Target, DNA polymerase III subunit beta from Chromatiaceae (possibly one domain of it): MGAAMTPDSLTLDAARRFLDTVASLYPFRQAWLFGSRARGDARPDSDLDIALLLKGPRGAFIPAKLALDDLAYDVLLETGIHIQPLPLWQDDWDLPETFPNPALIAAIRREGVPL

Starting nanobody, with residues numbered sequentially along each chain shown: QVQLQESGGGLVQAGGSLRLSCAASGSIYDNYILGWYRQAPGKQRELVAVIRGERPGYADSVKGRFTISRDNAKNTVYLQMDSLRPEDTAVYYCNAIDTGFIDKNYWGQGTQVTVSS

Here is the predicted structure of the unmutated complex.
């Protein structure tokens, strides 16, 4: 990135780096920016919340989350931007009442910005 | 739930050293991202150093001068700051990120570091 284009250019670069790495390892149907950055009330040092709708049947959440956290940490080391990944599967998306935090799925549906 | 308390800040001459400590009131696990951020007056808070497991990372402005470490037995994170410069003057904040199910971010209250020329 050239110097100081806009405040969000570094965060967009971080998101792209992360999604490229995830796509090579964990195929996904869709990604969304959500949380404070999607709502437009983020501070400059806010985390970058990214939800990933992973392909295939529902997997184990904690192992997937930890694997995505490893990839996000590499991006943090490279860019200084902390990404908070959230793995989801189609059943979580279609039947949010079975997800541990259904309100989070609802927020992504309401406010998420496709990436 | 984790509460973080920084200590070790103070006034130091340029070229000097300080060691900041951050004591955690709860358990800190290997998947947590532990870090130090700083904020100078009128500026945004910026990352200084992070560590996850045994993999540290540093802002370019502090590489070679600052070292982050952790002591799991004491639930404590340290920032060794050497070759301090006036531009290192800031409030330093300890940060812990629980990256388990839903990421939870914990911040300390901050400790002032002032480097005089």
């Amino acid at each position: 990135m050239g110097a100081a284009m806009t405040p969000d250019s570094l965060t967009l670069d971080a998101a792209r780096r992360f999604l490229d790495t995830v796509a090579s390892l964990y195929p996904f149907r869709q990604a969304w920016l959500f949380g404070s950055r999607a709502r437009g009330d983020a501070r400059p040092d806010s985390d970058l919340d990214i939800a990933l709708l992973l392909k295939g049947p529902r997997g184990a959440f904690i192992p997937a989350k930890l694997a995505l956290d490893d990839l996000a940490y590499d991006v943090l080391l490279e860019t200084g931007i902390h990404i908070q990944p959230l793995p989801l599967w189609q059943d979580d998306w279609d039947l949010p009442e079975t997800f541990p935090n259904p309100a989070l799925i609802a927020a992504i549906r309401r406010e998420g910005v496709p990436l | 739930q984790v509460q973080l308390q920084e200590s070790g800040g103070g006034l130091v001459q340029a070229g000097g050293s300080l060691r900041l400590s951050c004591a955690a009131s709860g358990s800190i696990y290997d998947n947590y991202i532990l870090g130090w951020y700083r904020q100078a007056p009128g500026k945004q808070r910026e990352l200084v150093a992070v560590i996850r497991g045994e993999r540290p990372g540093y802002a370019d402005s502090v590489k070679g001068r600052f070292t982050i470490s952790r002591d799991n037995a004491k639930n404590t994170v340290y920032l060794q700051m050497d070759s301090l410069r006036p531009e290192d003057t800031a409030v330093y904040y300890c940060n812990a990120i629980d990256t388990g199910f839903i990421d939870k971010n914990y911040w300390g209250q901050g400790t002032q570091v002032t480097v005089s020329s």

None of these nanobodies has been made or tested; every structure and every effect on binding described here is a computed prediction.

## Trial 1: Ile33, Ile51 and Arg55

The first trial makes three swaps: Ile33 to Val in CDR1, and Ile51 to Glu and Arg55 to His in CDR2. The variant is expected to be a much weaker binder, so the starting design remains the template. There, Ile33 packs against the target's Tyr73 and Leu76, while Arg55 rests on Tyr73 and forms a salt bridge with the target's Asp74. The variant's predicted pose is too uncertain to show what replaces these contacts. One plausible factor is charge: Glu51 adds a negative group near an acidic stretch of the target, and His55 is a weaker positive partner than Arg.

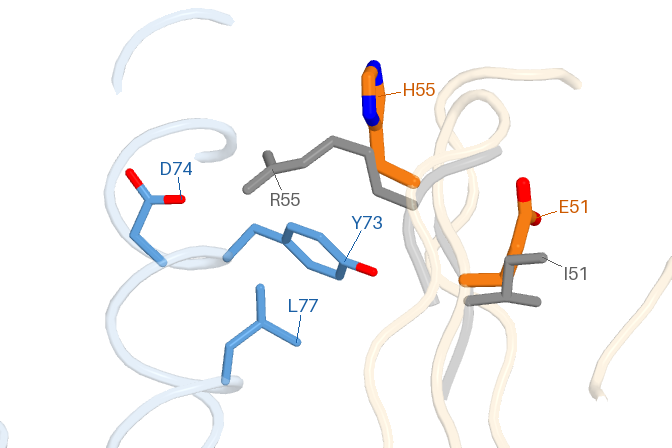
Close-up of Arg55 to His and Ile51 to Glu, with the old side chains in gray, the new ones in orange and the target's Tyr73, Asp74 and Leu77 in blue. These views use one predicted model apiece and draw its polar contacts as dashes; a bond that most other predictions lack is treated as absent in the text.

## Trial 2: Arg52, Gly53 and Thr99

Here the swaps are Arg52 to Lys and Gly53 to Arg in CDR2, with Thr99 to Gly in CDR3. Together they are predicted to strengthen binding, and all three enter the template. Lys52 keeps the salt bridge with the target's Asp70 and the backbone hydrogen bond to Tyr73, though it loses Arg52's contacts with Asp69. Arg53 adds a second salt bridge to Asp70, where Gly53 had no steady contact. Position 99 makes only light contact either way. The extra positive charge facing Asp70 is a likely contributor, but the swaps were not separated.

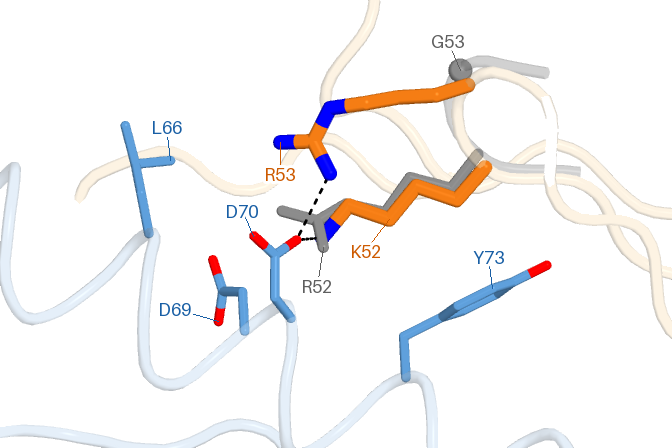
Close-up of Arg52 to Lys and Gly53 to Arg, with the target's Leu66, Asp69, Asp70 and Tyr73.

## Trial 3: Lys52, Gly100 and Phe101

This trial combines Lys52 to Trp in CDR2 with Gly100 to Glu and Phe101 to Arg in CDR3. The variant underperforms the template by a wide margin in silico, and none of the swaps is kept. In the template, Lys52 pairs with the target's Asp70, and Phe101 packs against a greasy patch formed by the target's Phe61, Phe99 and Pro100. No reliable pose emerges for the variant, so its new contacts can't be read. Still, Trp52 has no charge to offer Asp70, and a charged Arg101 is probably a poor match for that patch.

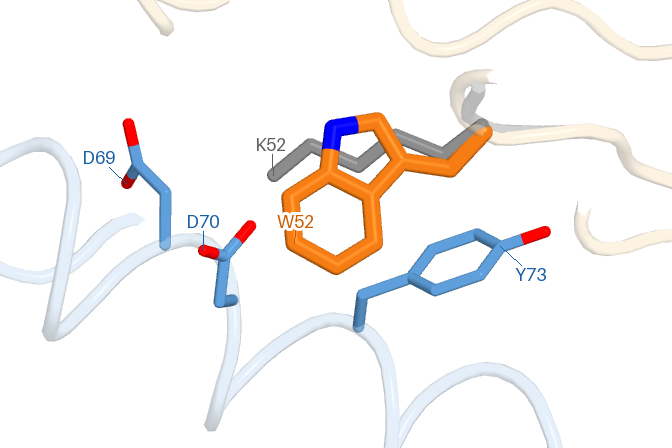
Close-up of Lys52 to Trp, with the variant laid onto the earlier design's pose beside the target's Asp69, Asp70 and Tyr73.

## Trial 4: Ile51, Asp103 and Asn105

The swaps are Ile51 to Val in CDR2, then Asp103 to Glu and Asn105 to Glu in CDR3. The modelled interaction gets weaker, and the template stands. Val51 grazes the target's Tyr73 just as Ile51 did. Glu103 keeps the salt bridge with the target's Lys65 but loses a backbone hydrogen bond to Gln84. At position 105, Asn's hydrogen bond to the target's Asp47 gives way to a Glu sitting close to that same acid. Repulsion between these two negative charges may explain part of the loss.

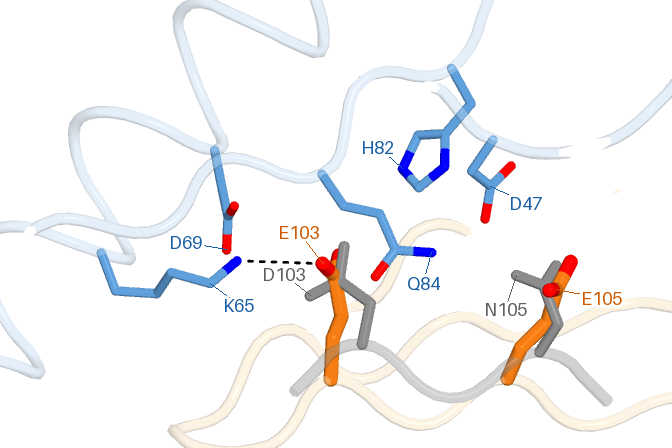
Close-up of Asp103 to Glu and Asn105 to Glu, with the target's Asp47, Lys65, Asp69, His82 and Gln84.

## Trial 5: Asn31, Pro56 and Asn105

Asn31 to Asp in CDR1, Pro56 to Leu in CDR2 and Asn105 to Phe in CDR3 are tried together. The result is predicted to be a far weaker binder, leaving the template as it was. Asp31 makes only slight contact with the target's Leu66, which Asn31 had packed against. Leu56 brushes the target's Tyr73 and Leu77 much as Pro56 did. Phe105 packs against the target's Asp47 and His82 but gives up Asn's hydrogen bond to Asp47. A greasy ring can't satisfy that acid, which may matter here.

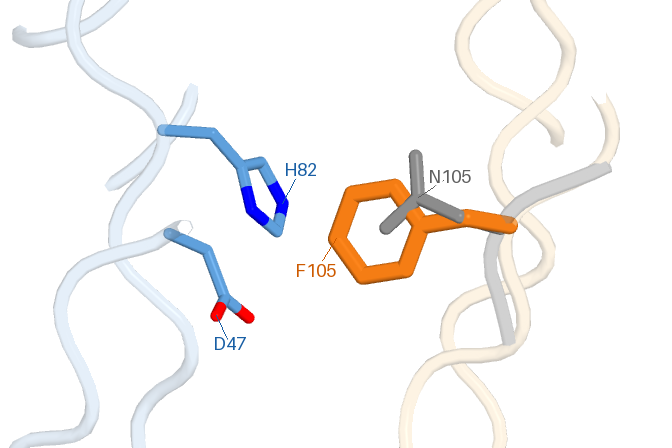
Close-up of Asn105 to Phe, with the target's Asp47 and His82.

## Trial 6: Lys52, Gly100 and Phe101

This set is Lys52 to Tyr in CDR2, with Gly100 to Arg and Phe101 to Tyr in CDR3. In silico it falls far short of the template, which carries on unchanged. Tyr52 replaces Lys52's salt bridge with a hydrogen bond to the target's Asp70. Arg100 gains packing on the target's Ile62 and Leu66, but Tyr101 leaves the patch of Phe61, Phe99 and Pro100. Asp103 also loses its salt bridge with the target's Lys65. The lost charge pairs are a reasonable suspect, though no single swap can be blamed.

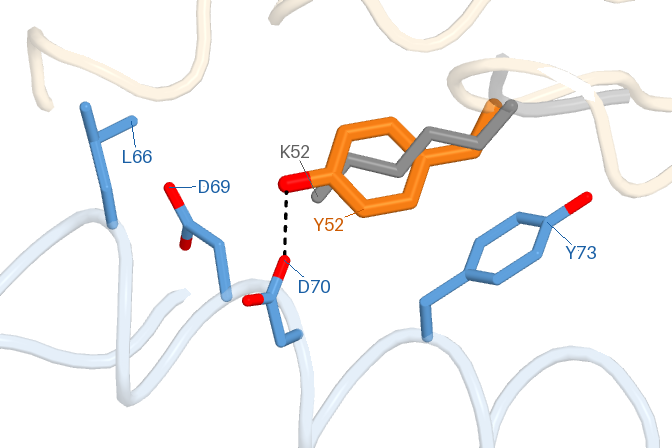
Close-up of Lys52 to Tyr, with the target's Leu66, Asp69, Asp70 and Tyr73.

## Trial 7: Asn105

A single swap, Asn105 to His in CDR3, is tested alone. The variant outperforms the template in silico, so His105 is carried forward. Asn105 makes a hydrogen bond to the target's Asp47; His105 preserves that bond and also packs against the same residue. Because nothing else changes in the sequence, the predicted gain belongs to this swap. His probably suits the spot by pairing a polar group with a broader, flat ring.

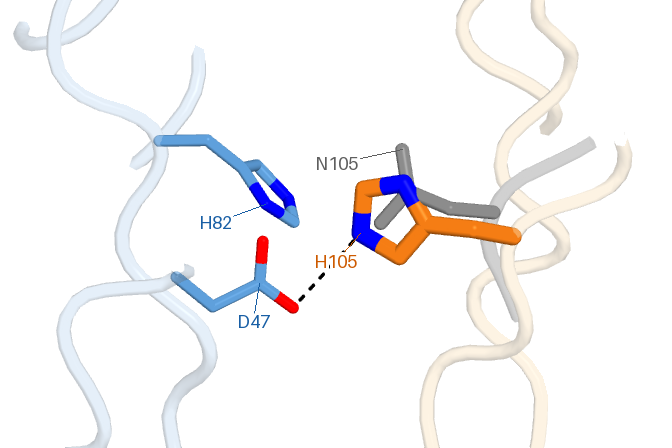
Close-up of Asn105 to His, with the target's Asp47 and His82.

## Trial 8: Val50, Ile97 and Asp103

Val50 to Phe in CDR2 joins Ile97 to Gln and Asp103 to His in CDR3. The trio is expected to bind less strongly, and the template keeps its original residues. Phe50 adds contact with the target's Leu77, and Gln97 gains a hydrogen bond to the target's His82, so neither position looks emptier. His103, however, trades Asp's salt bridge with the target's Lys65 for a hydrogen bond. Losing a negative partner for that lysine may outweigh the gains.

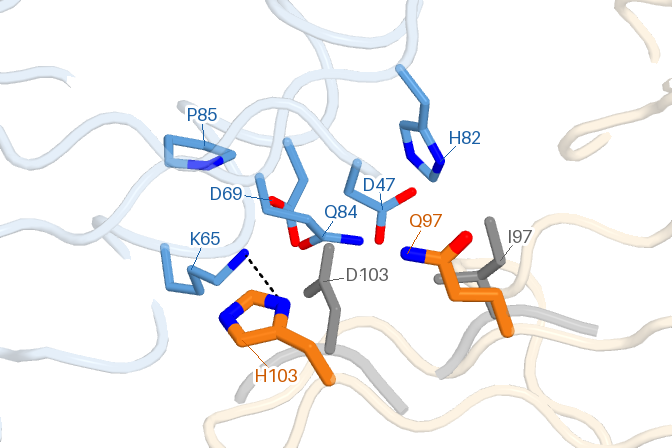
Close-up of Asp103 to His and Ile97 to Gln, with the target's Asp47, Lys65, Asp69, His82, Gln84 and Pro85.

## Trial 9: Tyr32, Ile97 and Ile102

The swaps are Tyr32 to Trp in CDR1, and Ile97 to Thr and Ile102 to Glu in CDR3. This combination is predicted to strengthen binding, and all three become part of the template. The pose shifts. Ile102 had only light contact with the target's Gln84; Glu102 forms a salt bridge with the target's Arg39 and a backbone hydrogen bond to Asp49, despite sitting near that residue's negative charge. Phe101 leaves the target's Phe61 and Pro100 and packs on Phe34. Thr97 touches the target less than Ile97 did, and Trp32 has no steady contact. The new charge pair with Arg39 plausibly helps, but its share is unknown.

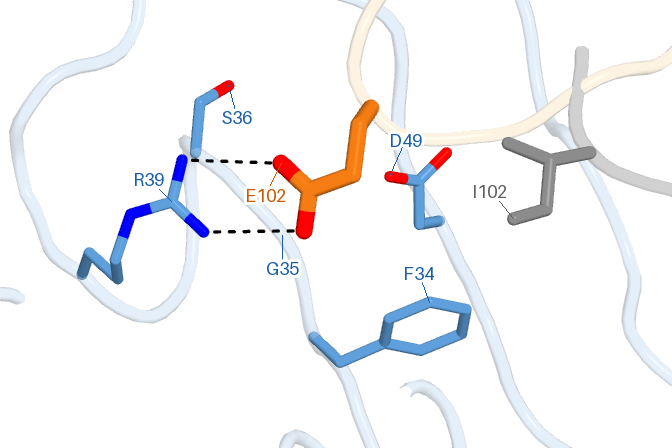
Close-up of Ile102 to Glu, with the old binder laid onto the new pose beside the target's Phe34, Gly35, Ser36, Arg39 and Asp49.

## Trial 10: Ile51, Lys52 and Gly99

Ile51 to Trp and Lys52 to Ser in CDR2 are paired with Gly99 to Ala in CDR3. The modelled interaction becomes much weaker, and the template is retained. Trp51 gains a backbone hydrogen bond to the target's Tyr73. Ser52 still contacts Tyr73 but loses the salt bridge with the target's Asp70, while Ala99 loses Gly99's backbone hydrogen bond to Lys65. Ser is short and uncharged, so it can't replace Lys opposite Asp70; that probably accounts for some of the drop.

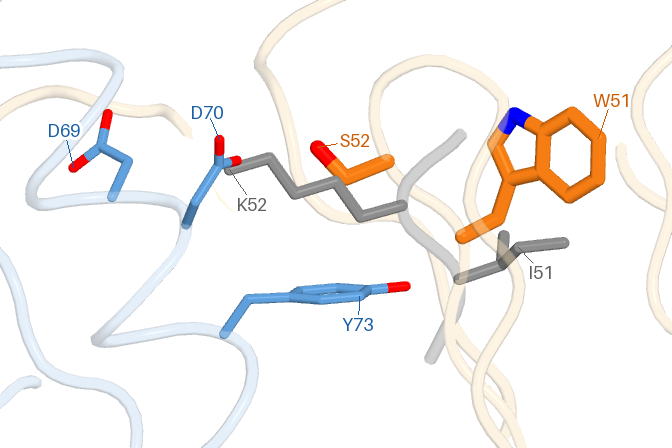
Close-up of Lys52 to Ser and Ile51 to Trp, with the target's Asp69, Asp70 and Tyr73.

## Trial 11: Arg55, Phe101 and Asp103

This trial swaps Arg55 to Tyr in CDR2, plus Phe101 to Ser and Asp103 to Glu in CDR3. The outcome is a large predicted loss of binding, and no swap is adopted. Tyr55 drops the salt bridge with the target's Asp74. Phe101 fills a pocket lined by the target's Phe34, Asp49, Gln84, Pro85, Leu86 and Leu104; Ser101 only skims the two leucines. Glu103 loses Asp103's hydrogen bonds to the target's Ser36 and Ser46. Ser is probably too small and polar for the space Phe occupies.

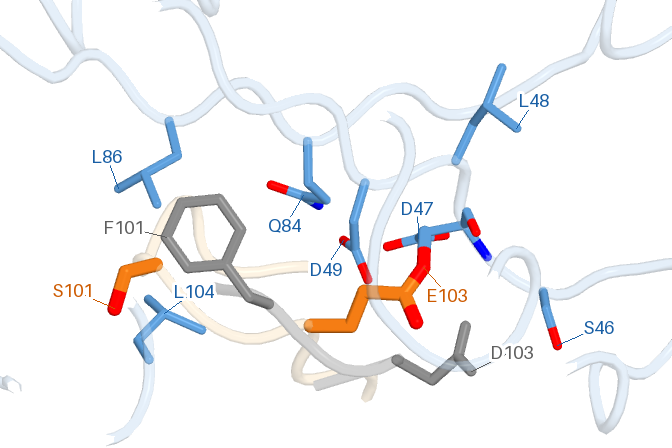
Close-up of Asp103 to Glu and Phe101 to Ser, with the target's Ser46, Asp47, Leu48, Asp49, Gln84, Leu86 and Leu104.

## Trial 12: Ile33, Phe101 and Asp103

Three tyrosines arrive at once: Ile33 to Tyr in CDR1, with Phe101 to Tyr and Asp103 to Tyr in CDR3. The variant is expected to be a much weaker binder, and the template is untouched. Tyr33 gains a hydrogen bond to the backbone of the target's Asp69 but loses packing on Tyr73 and Leu76. The pose shifts, moving residue 101 to the target's Phe61, Phe99 and Pro100. Tyr103 loses the hydrogen bonds to Ser36 and Ser46. It is bulkier than Asp and uncharged, so it may not fit beside those serines.

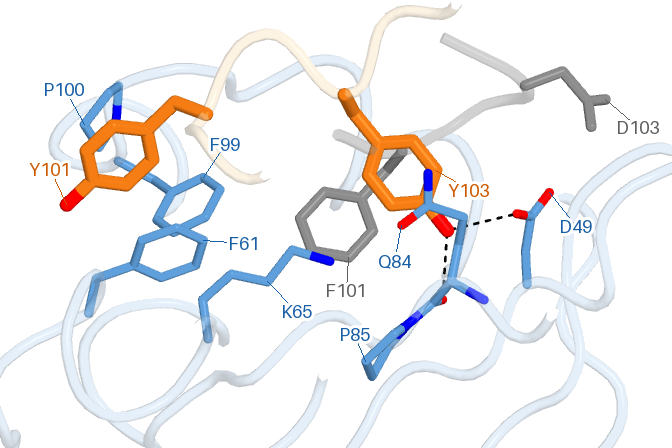
Close-up of Phe101 to Tyr and Asp103 to Tyr, with the old binder laid onto the new pose beside the target's Asp49, Phe61, Lys65, Gln84, Pro85, Phe99 and Pro100.

## Trial 13: Asn31, Gly99 and His105

The swaps are Asn31 to Ala in CDR1, and Gly99 to Tyr and His105 to Thr in CDR3. Binding is predicted to weaken greatly, so the template persists. Ala31 barely reaches the target's Leu66. Tyr99 packs on the target's Ile62, Lys65 and Leu66 but loses the backbone hydrogen bond to Lys65, and Phe101 moves from Phe34 to Phe61. Thr105 no longer makes His105's hydrogen bond to the target's Asp47 or its packing there and on His82. Tyr's bulk at position 99 may help push the loop out of place.

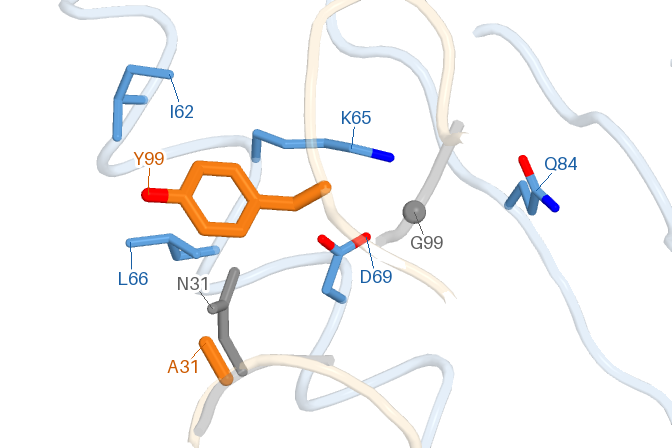
Close-up of Gly99 to Tyr and Asn31 to Ala, with the target's Ile62, Lys65, Leu66, Asp69 and Gln84.

## Trial 14: Arg55, Pro56 and Phe101

Arg55 to Asp and Pro56 to Phe in CDR2 accompany Phe101 to Gln in CDR3. The set greatly underperforms the template in silico and is dropped. Arg55 normally holds the target's Asp74 through a salt bridge, Pro56 makes light contact with Tyr73 and Leu77, and Phe101 fills its mostly greasy pocket. The variant has no dependable predicted pose to compare. Asp55 would place a negative charge where a positive one faces Asp74, a likely source of repulsion.

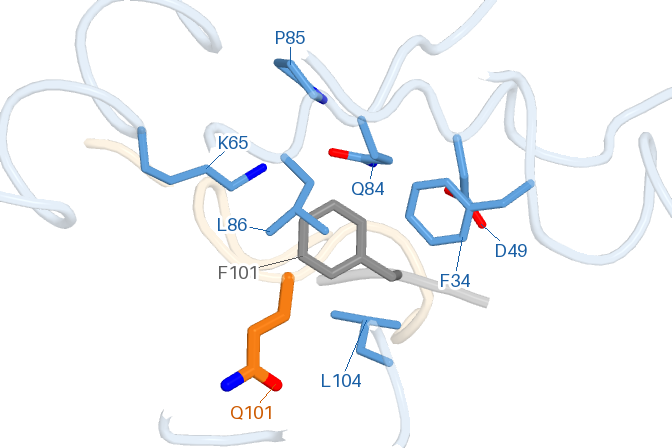
Close-up of Phe101 to Gln, with the variant laid onto the earlier design's pose beside the target's Phe34, Asp49, Lys65, Gln84, Pro85, Leu86 and Leu104.

## Trial 15: Gly57, Gly99 and Phe101

This variant carries Gly57 to Gln in CDR2, with Gly99 to Pro and Phe101 to Tyr in CDR3. It is predicted to bind far less strongly, and the template holds. Gly57 only grazes the target's Tyr73 and Leu77, whereas Gly99 makes a backbone hydrogen bond to Lys65 and Phe101 sits in its pocket. The variant's pose can't be trusted enough to follow these contacts. Pro is much more rigid than Gly, so it may prevent the loop from adopting the same shape.

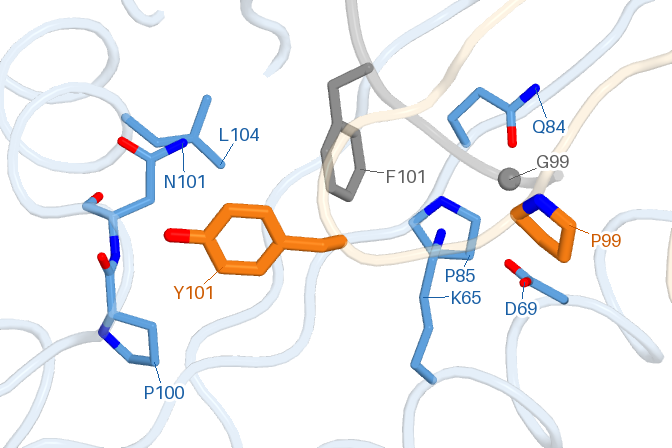
Close-up of Phe101 to Tyr and Gly99 to Pro, with the variant laid onto the earlier design's pose beside the target's Lys65, Asp69, Gln84, Pro85, Pro100, Asn101 and Leu104.

## Trial 16: Gly99

Only one residue changes: Gly99 to Ser, in CDR3. The modelled interaction gets much weaker, and Gly99 stays in the template. Ser99 exchanges the backbone hydrogen bond to the target's Lys65 for a hydrogen bond to Asp69. The pose shifts with it, and Phe101 leaves the target's Phe34 and Asp49 for Phe61, Phe99 and Pro100. With no other swap involved, the predicted loss traces to position 99. Even a small side chain seems to disturb this part of the loop.

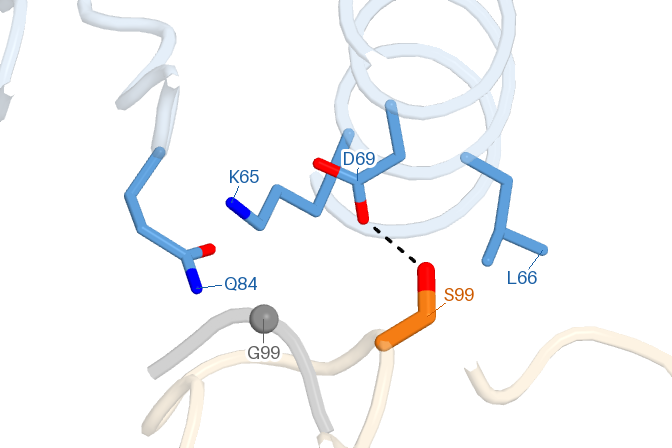
Close-up of Gly99 to Ser, with the target's Lys65, Leu66, Asp69 and Gln84.

## Trial 17: Pro56, Gly57 and Phe101

Pro56 to Ala and Gly57 to Asn in CDR2 are combined with Phe101 to Leu in CDR3. A much weaker binder is expected, and the template does not change. Ala56 touches the target as lightly as Pro56, while Asn57 gains packing on Leu77 and a hydrogen bond to its backbone. Leu101, though, packs on the target's Phe61 and Pro100 rather than in the pocket around Phe34, and Glu102 loses its salt bridge with Arg39. Leu is greasy but lacks Phe's flat ring, so it may fill that pocket less well.

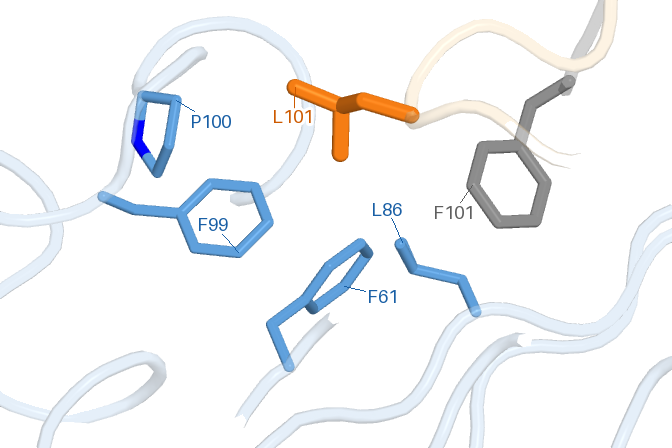
Close-up of Phe101 to Leu, with the old binder laid onto the new pose beside the target's Phe61, Leu86, Phe99 and Pro100.

## Trial 18: Thr97, Phe101 and Asp103

All three swaps lie in CDR3: Thr97 to Ile, Phe101 to Leu and Asp103 to His. The variant falls well behind the template in silico, and none is carried forward. Ile97 packs more fully on the target's His82, but Leu101 contacts Phe61 instead of the Phe34 pocket. His103 gives up the hydrogen bonds to Ser36 and Ser46 and bonds to Lys65 and Asp69. Asn31 and Ile33 also lose contacts. The better packing at position 97 evidently does not compensate, perhaps because Leu101 and His103 no longer hold the loop in place.

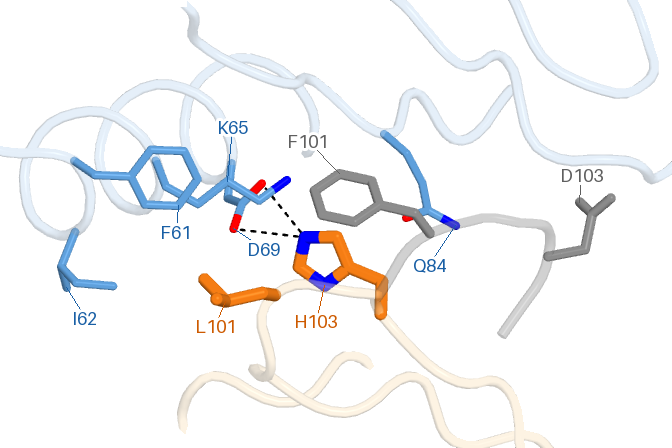
Close-up of Asp103 to His and Phe101 to Leu, with the old binder laid onto the new pose beside the target's Phe61, Ile62, Lys65, Asp69 and Gln84.

The best design is therefore the template from trial 9, predicted to bind far more strongly than the starting nanobody: QVQLQESGGGLVQAGGSLRLSCAASGSIYDNWILGWYRQAPGKQRELVAVIKRERPGYADSVKGRFTISRDNAKNTVYLQMDSLRPEDTAVYYCNATDGGFEDKHYWGQGTQVTVSS

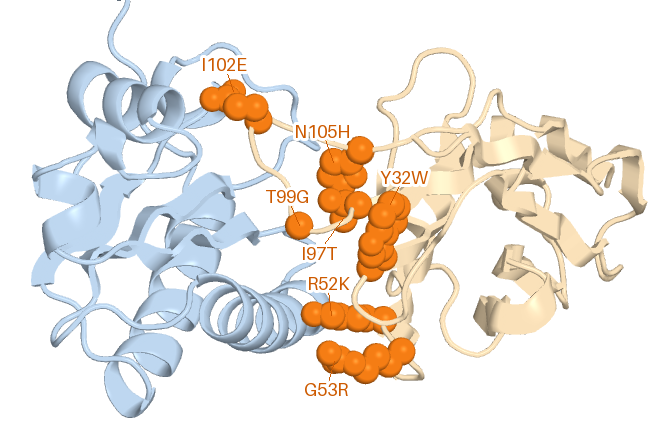
The whole final complex, with the target in pale blue, the binder in pale orange and the side chains that differ from the start shown as orange spheres.

## What this target wants from a binder

The predictions favor positive charge in CDR2. Lys52 and Arg53 face the target's Asp70, and Arg55 faces Asp74. Trp, Tyr and Ser at position 52, and His, Tyr and Asp at position 55, all appear in losing sets, though always alongside other swaps. Nearby, Ile33 and Val50 supply greasy contacts to Tyr73 and Leu76.

In CDR3, the predictions favor Phe101 in the pocket around Phe34, Pro85, Leu86 and Leu104; every replacement tried there came in a losing set. Glu102 suits Arg39, and Asp103 suits Ser36 and Ser46, with the same caution about shared credit.

Two lessons rest on single swaps. His at position 105 is favored over Asn beside Asp47, while Glu, Phe and Thr there appear only in losing combinations. Gly99 is favored over Ser, and Ala, Tyr and Pro fare no better in company. The features to avoid are negative charge facing the target's acids, side chains at position 99, and small or polar replacements for Phe101.